The surface we are covering today belongs to a DUF4015 domain-containing protein from a marine sediment metagenome. It is mostly helical, with some loop, and it offers a nanobody aromatic rings, aliphatic side chains and a few polar and charged groups.

Here is the target: MNSPDWYSPDSIDYSSSQIIWLMPHLQDIKTGFWPPRHSEVGYSGSSKGRVINKEAKFTKPCIVAAELEVKIEKQGLDGILLEYIYSNPQNYYENVQHVANALRVPTDEIFQRMRKTLERMTQ

And here is the starting nanobody: QVQLVESGGGLVQAGGSLKVSCAASGRTVSNLIMAWFRQAPGKEREFVSGITFNGSTYYADSVKGRFTISRDNTKNTVSLQMDSLKPEDTAVYYCAADGVHPVIGTSLSAYEYWGQGTQVTVSS

Co-folded model of the target and the binder:
Amino acid sequence: MNSPDWYSPDSIDYSSSQIIWLMPHLQDIKTGFWPPRHSEVGYSGSSKGRVINKEAKFTKPCIVAAELEVKIEKQGLDGILLEYIYSNPQNYYENVQHVANALRVPTDEIFQRMRKTLERMTQ
Amino acid sequence: QVQLVESGGGLVQAGGSLKVSCAASGRTVSNLIMAWFRQAPGKEREFVSGITFNGSTYYADSVKGRFTISRDNTKNTVSLQMDSLKPEDTAVYYCAADGVHPVIGTSLSAYEYWGQGTQVTVSS
């Protein structure tokens, strides 16, 4: 299937790509809302394609959010930078430049710093 | 530790087609941003095309409509199909990859891993 990346809650093993994918959605996931696969509203306009099992549906997203937040907290300042840089992909390069300017380093140094941060988080 | 190996370069006449491929090892290509850059003699290396882990594709204006980037997760390769080739497309083509950017970057500093390059020569 040639779809954009999407991960089910059960498939999360916190690879770098999954962490990057999760970051823009973290606030929604914390409330139990998992992103829909293709922003679909439902196949027939009714809720038939959306079966809600109340507790099972909310428990897994909340567990993923809690685990990701622990991983971020363990990184200290680098976790704060990661949240800032990765929370909005449309602003990614702008956010990298802003951090680079604030720290008075080249953007390449920020890229290297985030590579190491993500590597540590996958462990 | 990602290793990238390009293949498929060669000599082709203007108007012809050629496909270059980049085999990755150490990581799956679905977990990488991958891009093609090229460097003509006496010029700086420039962005040609890229593909994100979600399959979104990007092209430099000079190749849009003539080149097609694709990913084969089974072979763990990224390929660049180059059609309607011009002498101006003559260059060493480099495969590049990175695991931390959510969107394509066109600067060299956006990529941690690089292949050795493959020569494409377009004769008139």

Every structure and every shift in binding we discuss comes from computation, with nothing measured. Residues are numbered sequentially along each chain, without an antibody numbering scheme.

At the start, CDR3 supplies most of the contact. Its stretch from V100 to G105 lies across the target's Y86, P89, Y92, Y93, F111, R115 and L118, while its D98 and E112 form salt bridges with R115. From CDR1 and CDR2, N31, F53 and N54 reach the target's N-terminal region. Each step makes a mutation in the current lead, the best design so far.

We begin with A110Q, in CDR3, which the calculation strongly disfavors. The alanine only grazes the target's Y93, F111 and R115, and with glutamine no reliable complex is predicted. Perhaps a polar amide is a poor neighbor for those rings. We keep the starting design.

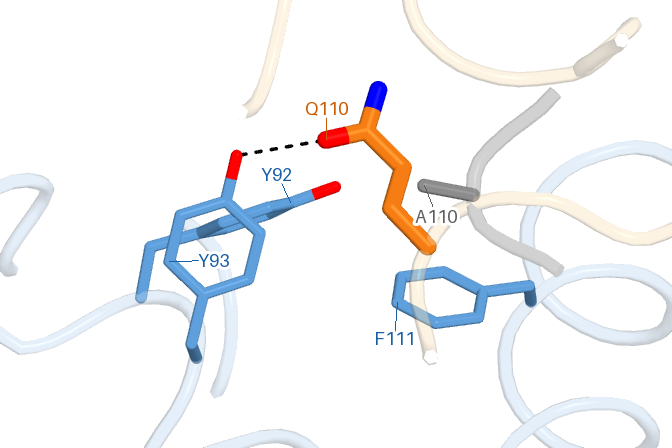
A110Q beside target Y92, Y93 and F111, with the old side chain gray, the new one orange and target residues blue. Throughout, dashed lines are the polar contacts of just the one model drawn; the text follows the consensus of the predictions, so the two can differ.

Next door, Y111K is also heavily disfavored. The tyrosine just brushes the target's R115, and the lysine variant cannot be placed with confidence. A positive charge near that arginine may be unwelcome, or the ring may help support CDR3.

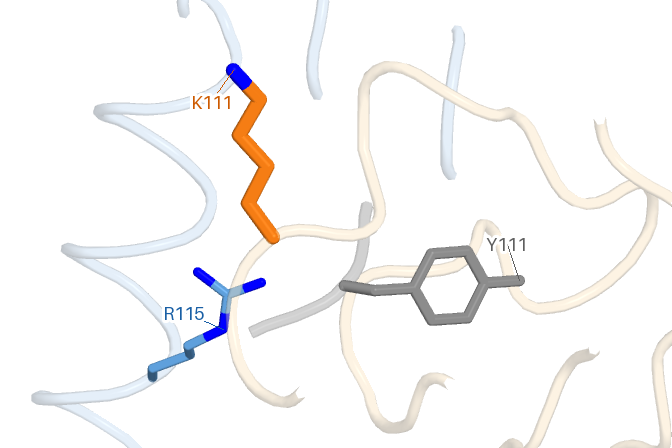
Y111K laid onto the earlier design's pose, with target R115.

Now take V100I, which the calculation favors. Isoleucine preserves the backbone hydrogen bond to target Y86 and the packing against R115 and L118, and it also reaches F111. Nearby, the binder's V103 gains contact with target P89. The extra carbon probably fills a greasy space more completely, and this becomes the current lead.

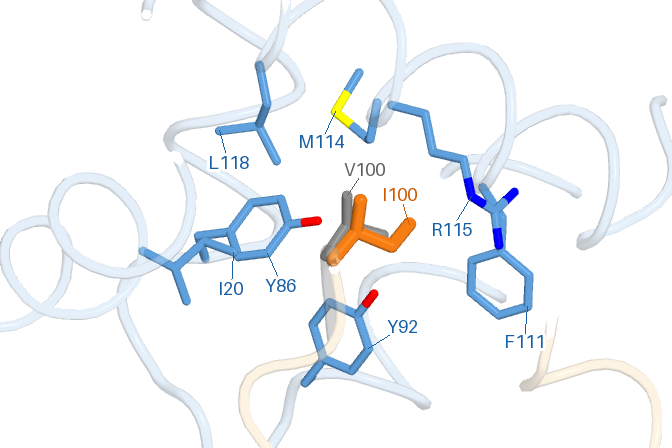
V100I among target Y86, F111, R115 and L118.

Further along the loop, V103N comes out disfavored. Valine rests against the target's P89, Y92 and Y93. Asparagine gives up that packing, although it keeps the backbone hydrogen bond to Y93 and adds a hydrogen bond to the backbone of P89, while the binder's H101 picks up contact with target Y93. Apparently these gains do not repay the lost nonpolar contact.

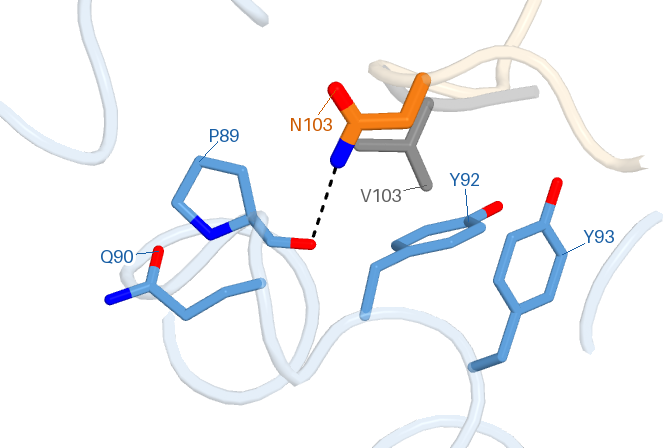
V103N with target P89, Q90, Y92 and Y93.

Over in CDR2, T52S leaves the prediction essentially unchanged. Neither threonine nor serine makes lasting contact with the target, so the missing methyl group seems to matter little. The current lead keeps its threonine.

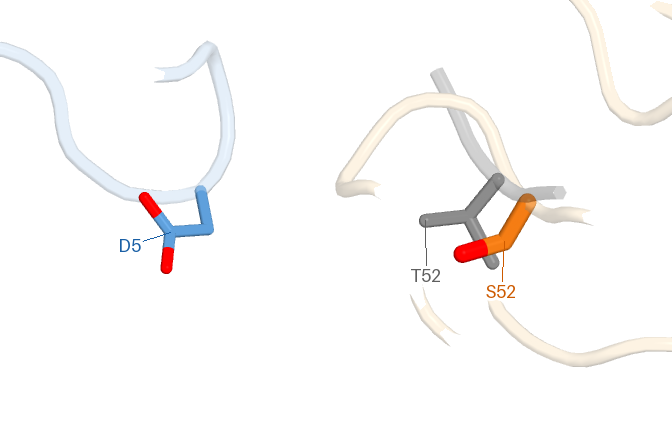
T52S shown with target D5.

The calculation is about as indifferent to F53V. Phenylalanine lies against the target's S17 and I20, whereas valine meets S3 instead. The new contact may offset the loss, or the ring may contribute little to begin with. We stay with phenylalanine.

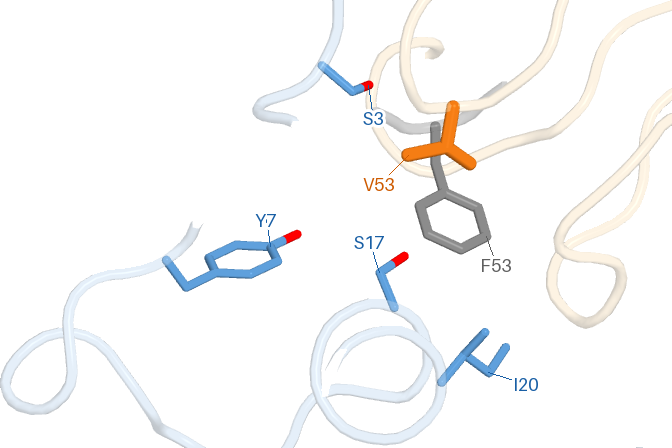
F53V with target S3, Y7, S17 and I20.

Back in CDR3, D98F is sharply disfavored. Aspartate forms a salt bridge with the target's R115, and phenylalanine leaves us without a trustworthy model of the complex. Losing the charged partner for that arginine is a likely cause, though the added bulk could also contribute.

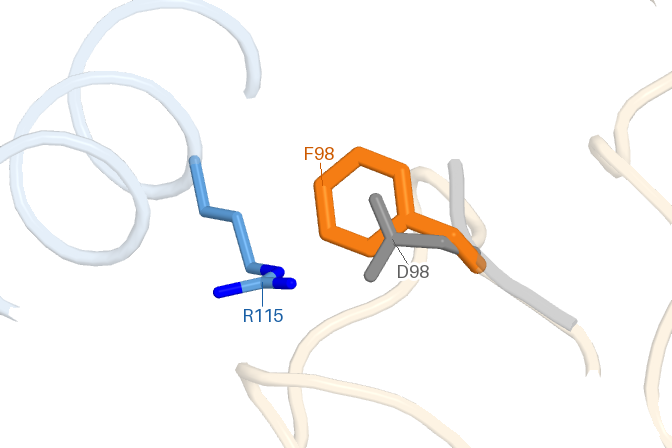
D98F overlaid on the earlier design's pose, with target R115.

The step to S56T, in CDR2, is neither favored nor disfavored. Both side chains are small alcohols, and neither engages the target steadily, which fits a neutral result. Serine stays.

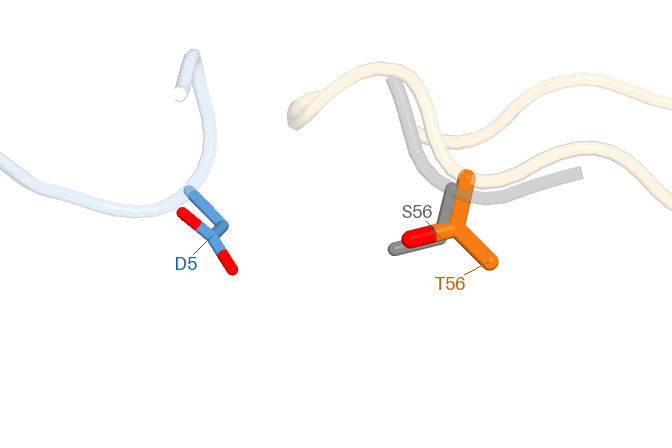
S56T shown with target D5.

We return to position 53 with F53R, and the calculation disfavors it by a wide margin. Where phenylalanine sat against the target's S17 and I20, arginine yields no dependable binding arrangement. Since valine was tolerated, losing the ring is unlikely to be the whole explanation. More plausibly, a long, charged side chain suits this partly nonpolar spot badly.

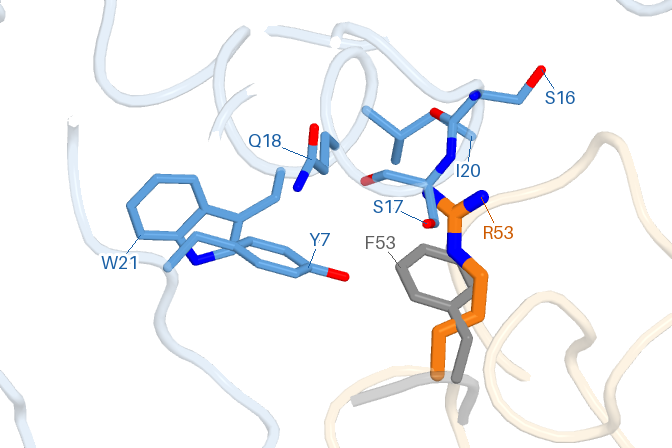
F53R laid onto the earlier design's pose, near target S17, I20 and W21.

What about G99W, in CDR3? The calculation favors it. Glycine, with no side chain, only skims the target's S16 and I20. Tryptophan spreads against S16, R115, L118 and E119, so its broad ring probably covers surface that was going unused. Remember that even charged residues have carbon stems that a ring can lean on. The current lead is now V100I+G99W.

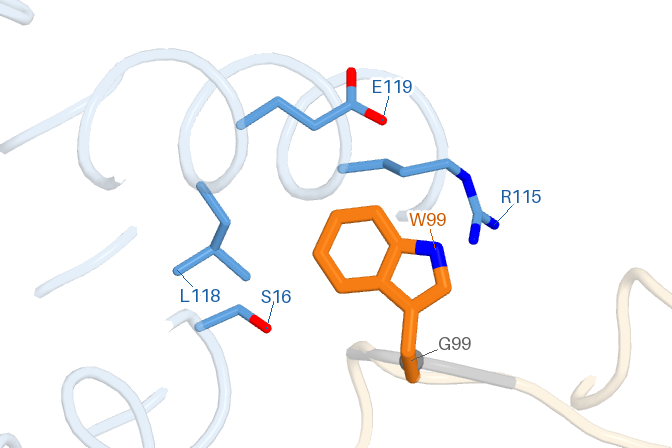
G99W with target S16, R115, L118 and E119.

On that background, P102L is strongly disfavored. Proline nestles against the target's I20, Y86 and Y92. Leucine retains those partners and adds P89, and the binder's N31 gains packing against target S17, so the contacts do not explain the result. One possibility is that proline's rigid ring holds the loop in shape.

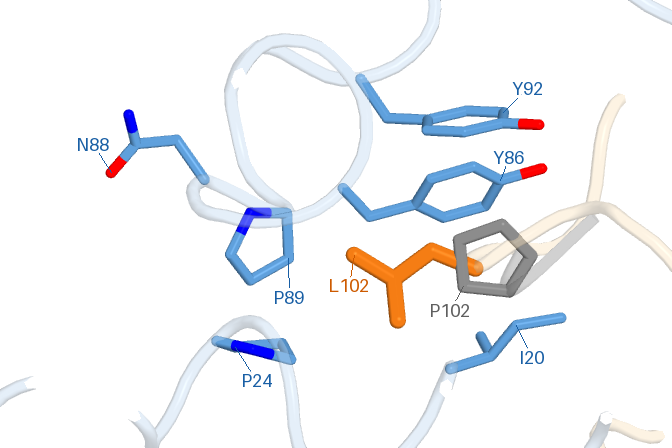
P102L among target I20, Y86, P89 and Y92.

With G105K, the calculation again comes down heavily against the mutation. Glycine makes a backbone hydrogen bond to the target's Y93, while the lysine variant has no convincing placement. Glycine can adopt backbone angles and fit spaces that other residues cannot, and either property might matter here.

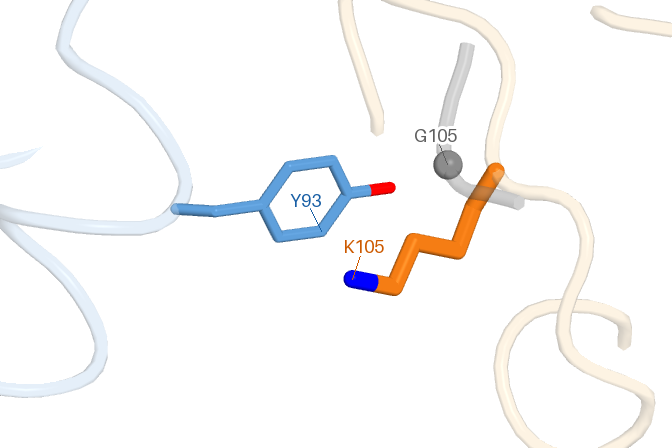
G105K beside target Y93.

Then comes E112T, which is greatly disfavored. Glutamate both lies along the target's R115 and forms a salt bridge with it. Threonine, shorter and uncharged, holds no consistent contact with the target, suggesting that this charge pairing matters to the predicted binding.

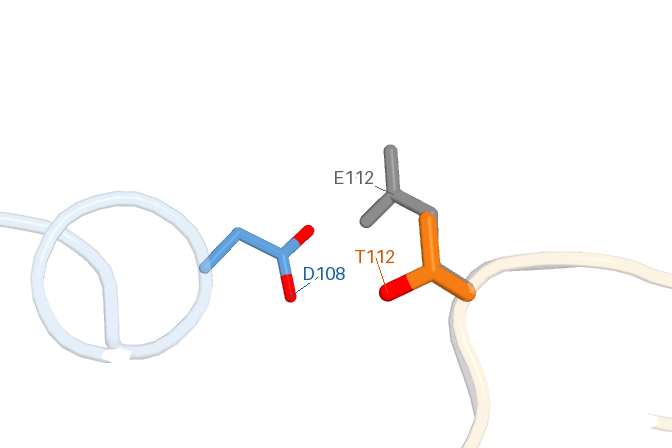
E112T with the old binder laid onto the new pose, showing target D108.

We revisit position 110 with A110L, and it is favored by the calculation. Alanine scarcely reaches the target's Y93 and F111, but leucine settles against both. Compare glutamine, which is similar in size and fared badly, admittedly in an earlier background. The contrast suggests that added bulk helps here when it is nonpolar. The current lead becomes V100I+G99W+A110L.

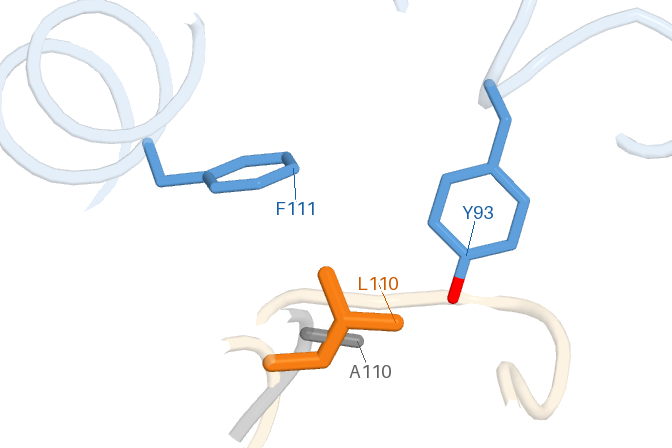
A110L with target Y93 and F111.

At position 98 we now try D98N, and find it severely disfavored. Asparagine has nearly the shape of aspartate but cannot form its salt bridge to the target's R115, and no credible complex emerges. Taken with the phenylalanine result, this points to the negative charge as the feature that matters.

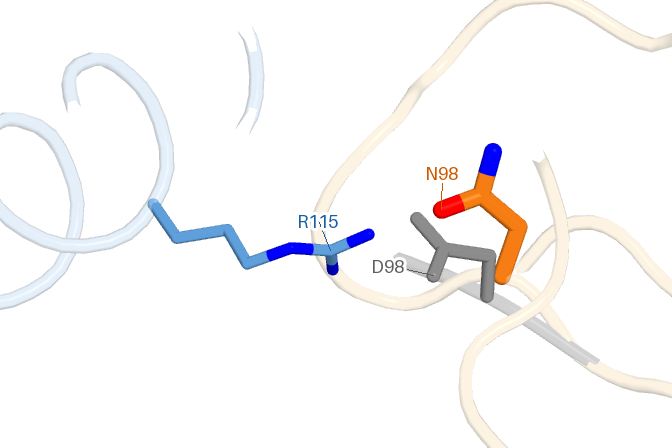
D98N overlaid on the earlier design's pose, with target R115.

In CDR1, N31S makes no appreciable difference to the calculation. Asparagine hydrogen-bonds to the target's S17, which the shorter serine hardly reaches. That bond appears to be worth little, perhaps because water can replace it. The current lead keeps asparagine.

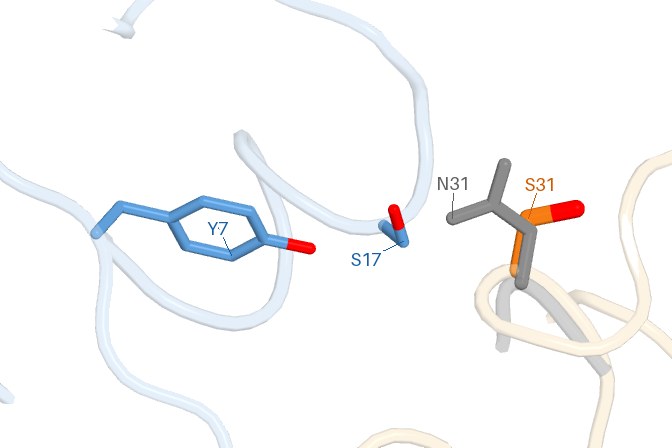
N31S with target Y7 and S17.

So the best design overall is V100I+G99W+A110L, which the calculation favors over the start by a large margin, and its interface is modelled with confidence.

Its sequence is: QVQLVESGGGLVQAGGSLKVSCAASGRTVSNLIMAWFRQAPGKEREFVSGITFNGSTYYADSVKGRFTISRDNTKNTVSLQMDSLKPEDTAVYYCAADWIHPVIGTSLSLYEYWGQGTQVTVSS

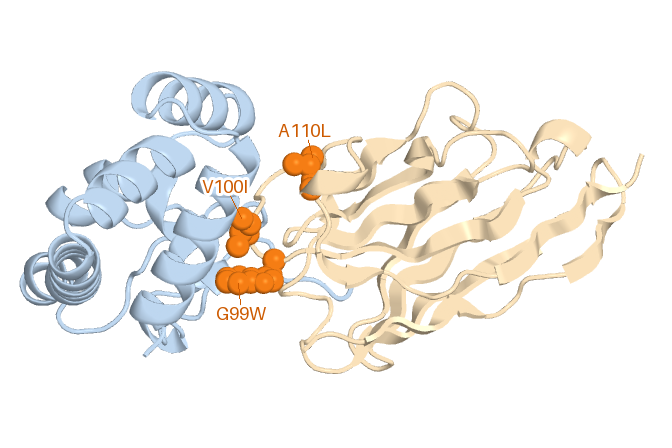
The whole final complex, with the target pale blue, the binder pale orange and the side chains of V100I+G99W+A110L as orange spheres.

What, then, does this target want? The predictions favor an interface carried by CDR3, with acidic side chains at binder positions 98 and 112 to pair with the target's R115. Around that anchor they favor fuller nonpolar packing: tryptophan at 99 against target S16, R115, L118 and E119, isoleucine at 100 against target F111, R115 and L118, and leucine at 110 against target Y93 and F111. They also favor keeping the binder's P102, V103 and G105 along the target's tyrosines, and retaining its Y111. The binder's H101 contacts target Y92 and F111, but was never varied.

The predictions tolerate the modest swaps tried at binder positions 31, 52 and 56, and valine at 53. They argue against neutralizing either acid, putting polar amides at 103 or 110, introducing long, positively charged side chains at 53, 105 or 111, and trading the proline at 102 for leucine, even though leucine touches more of the target.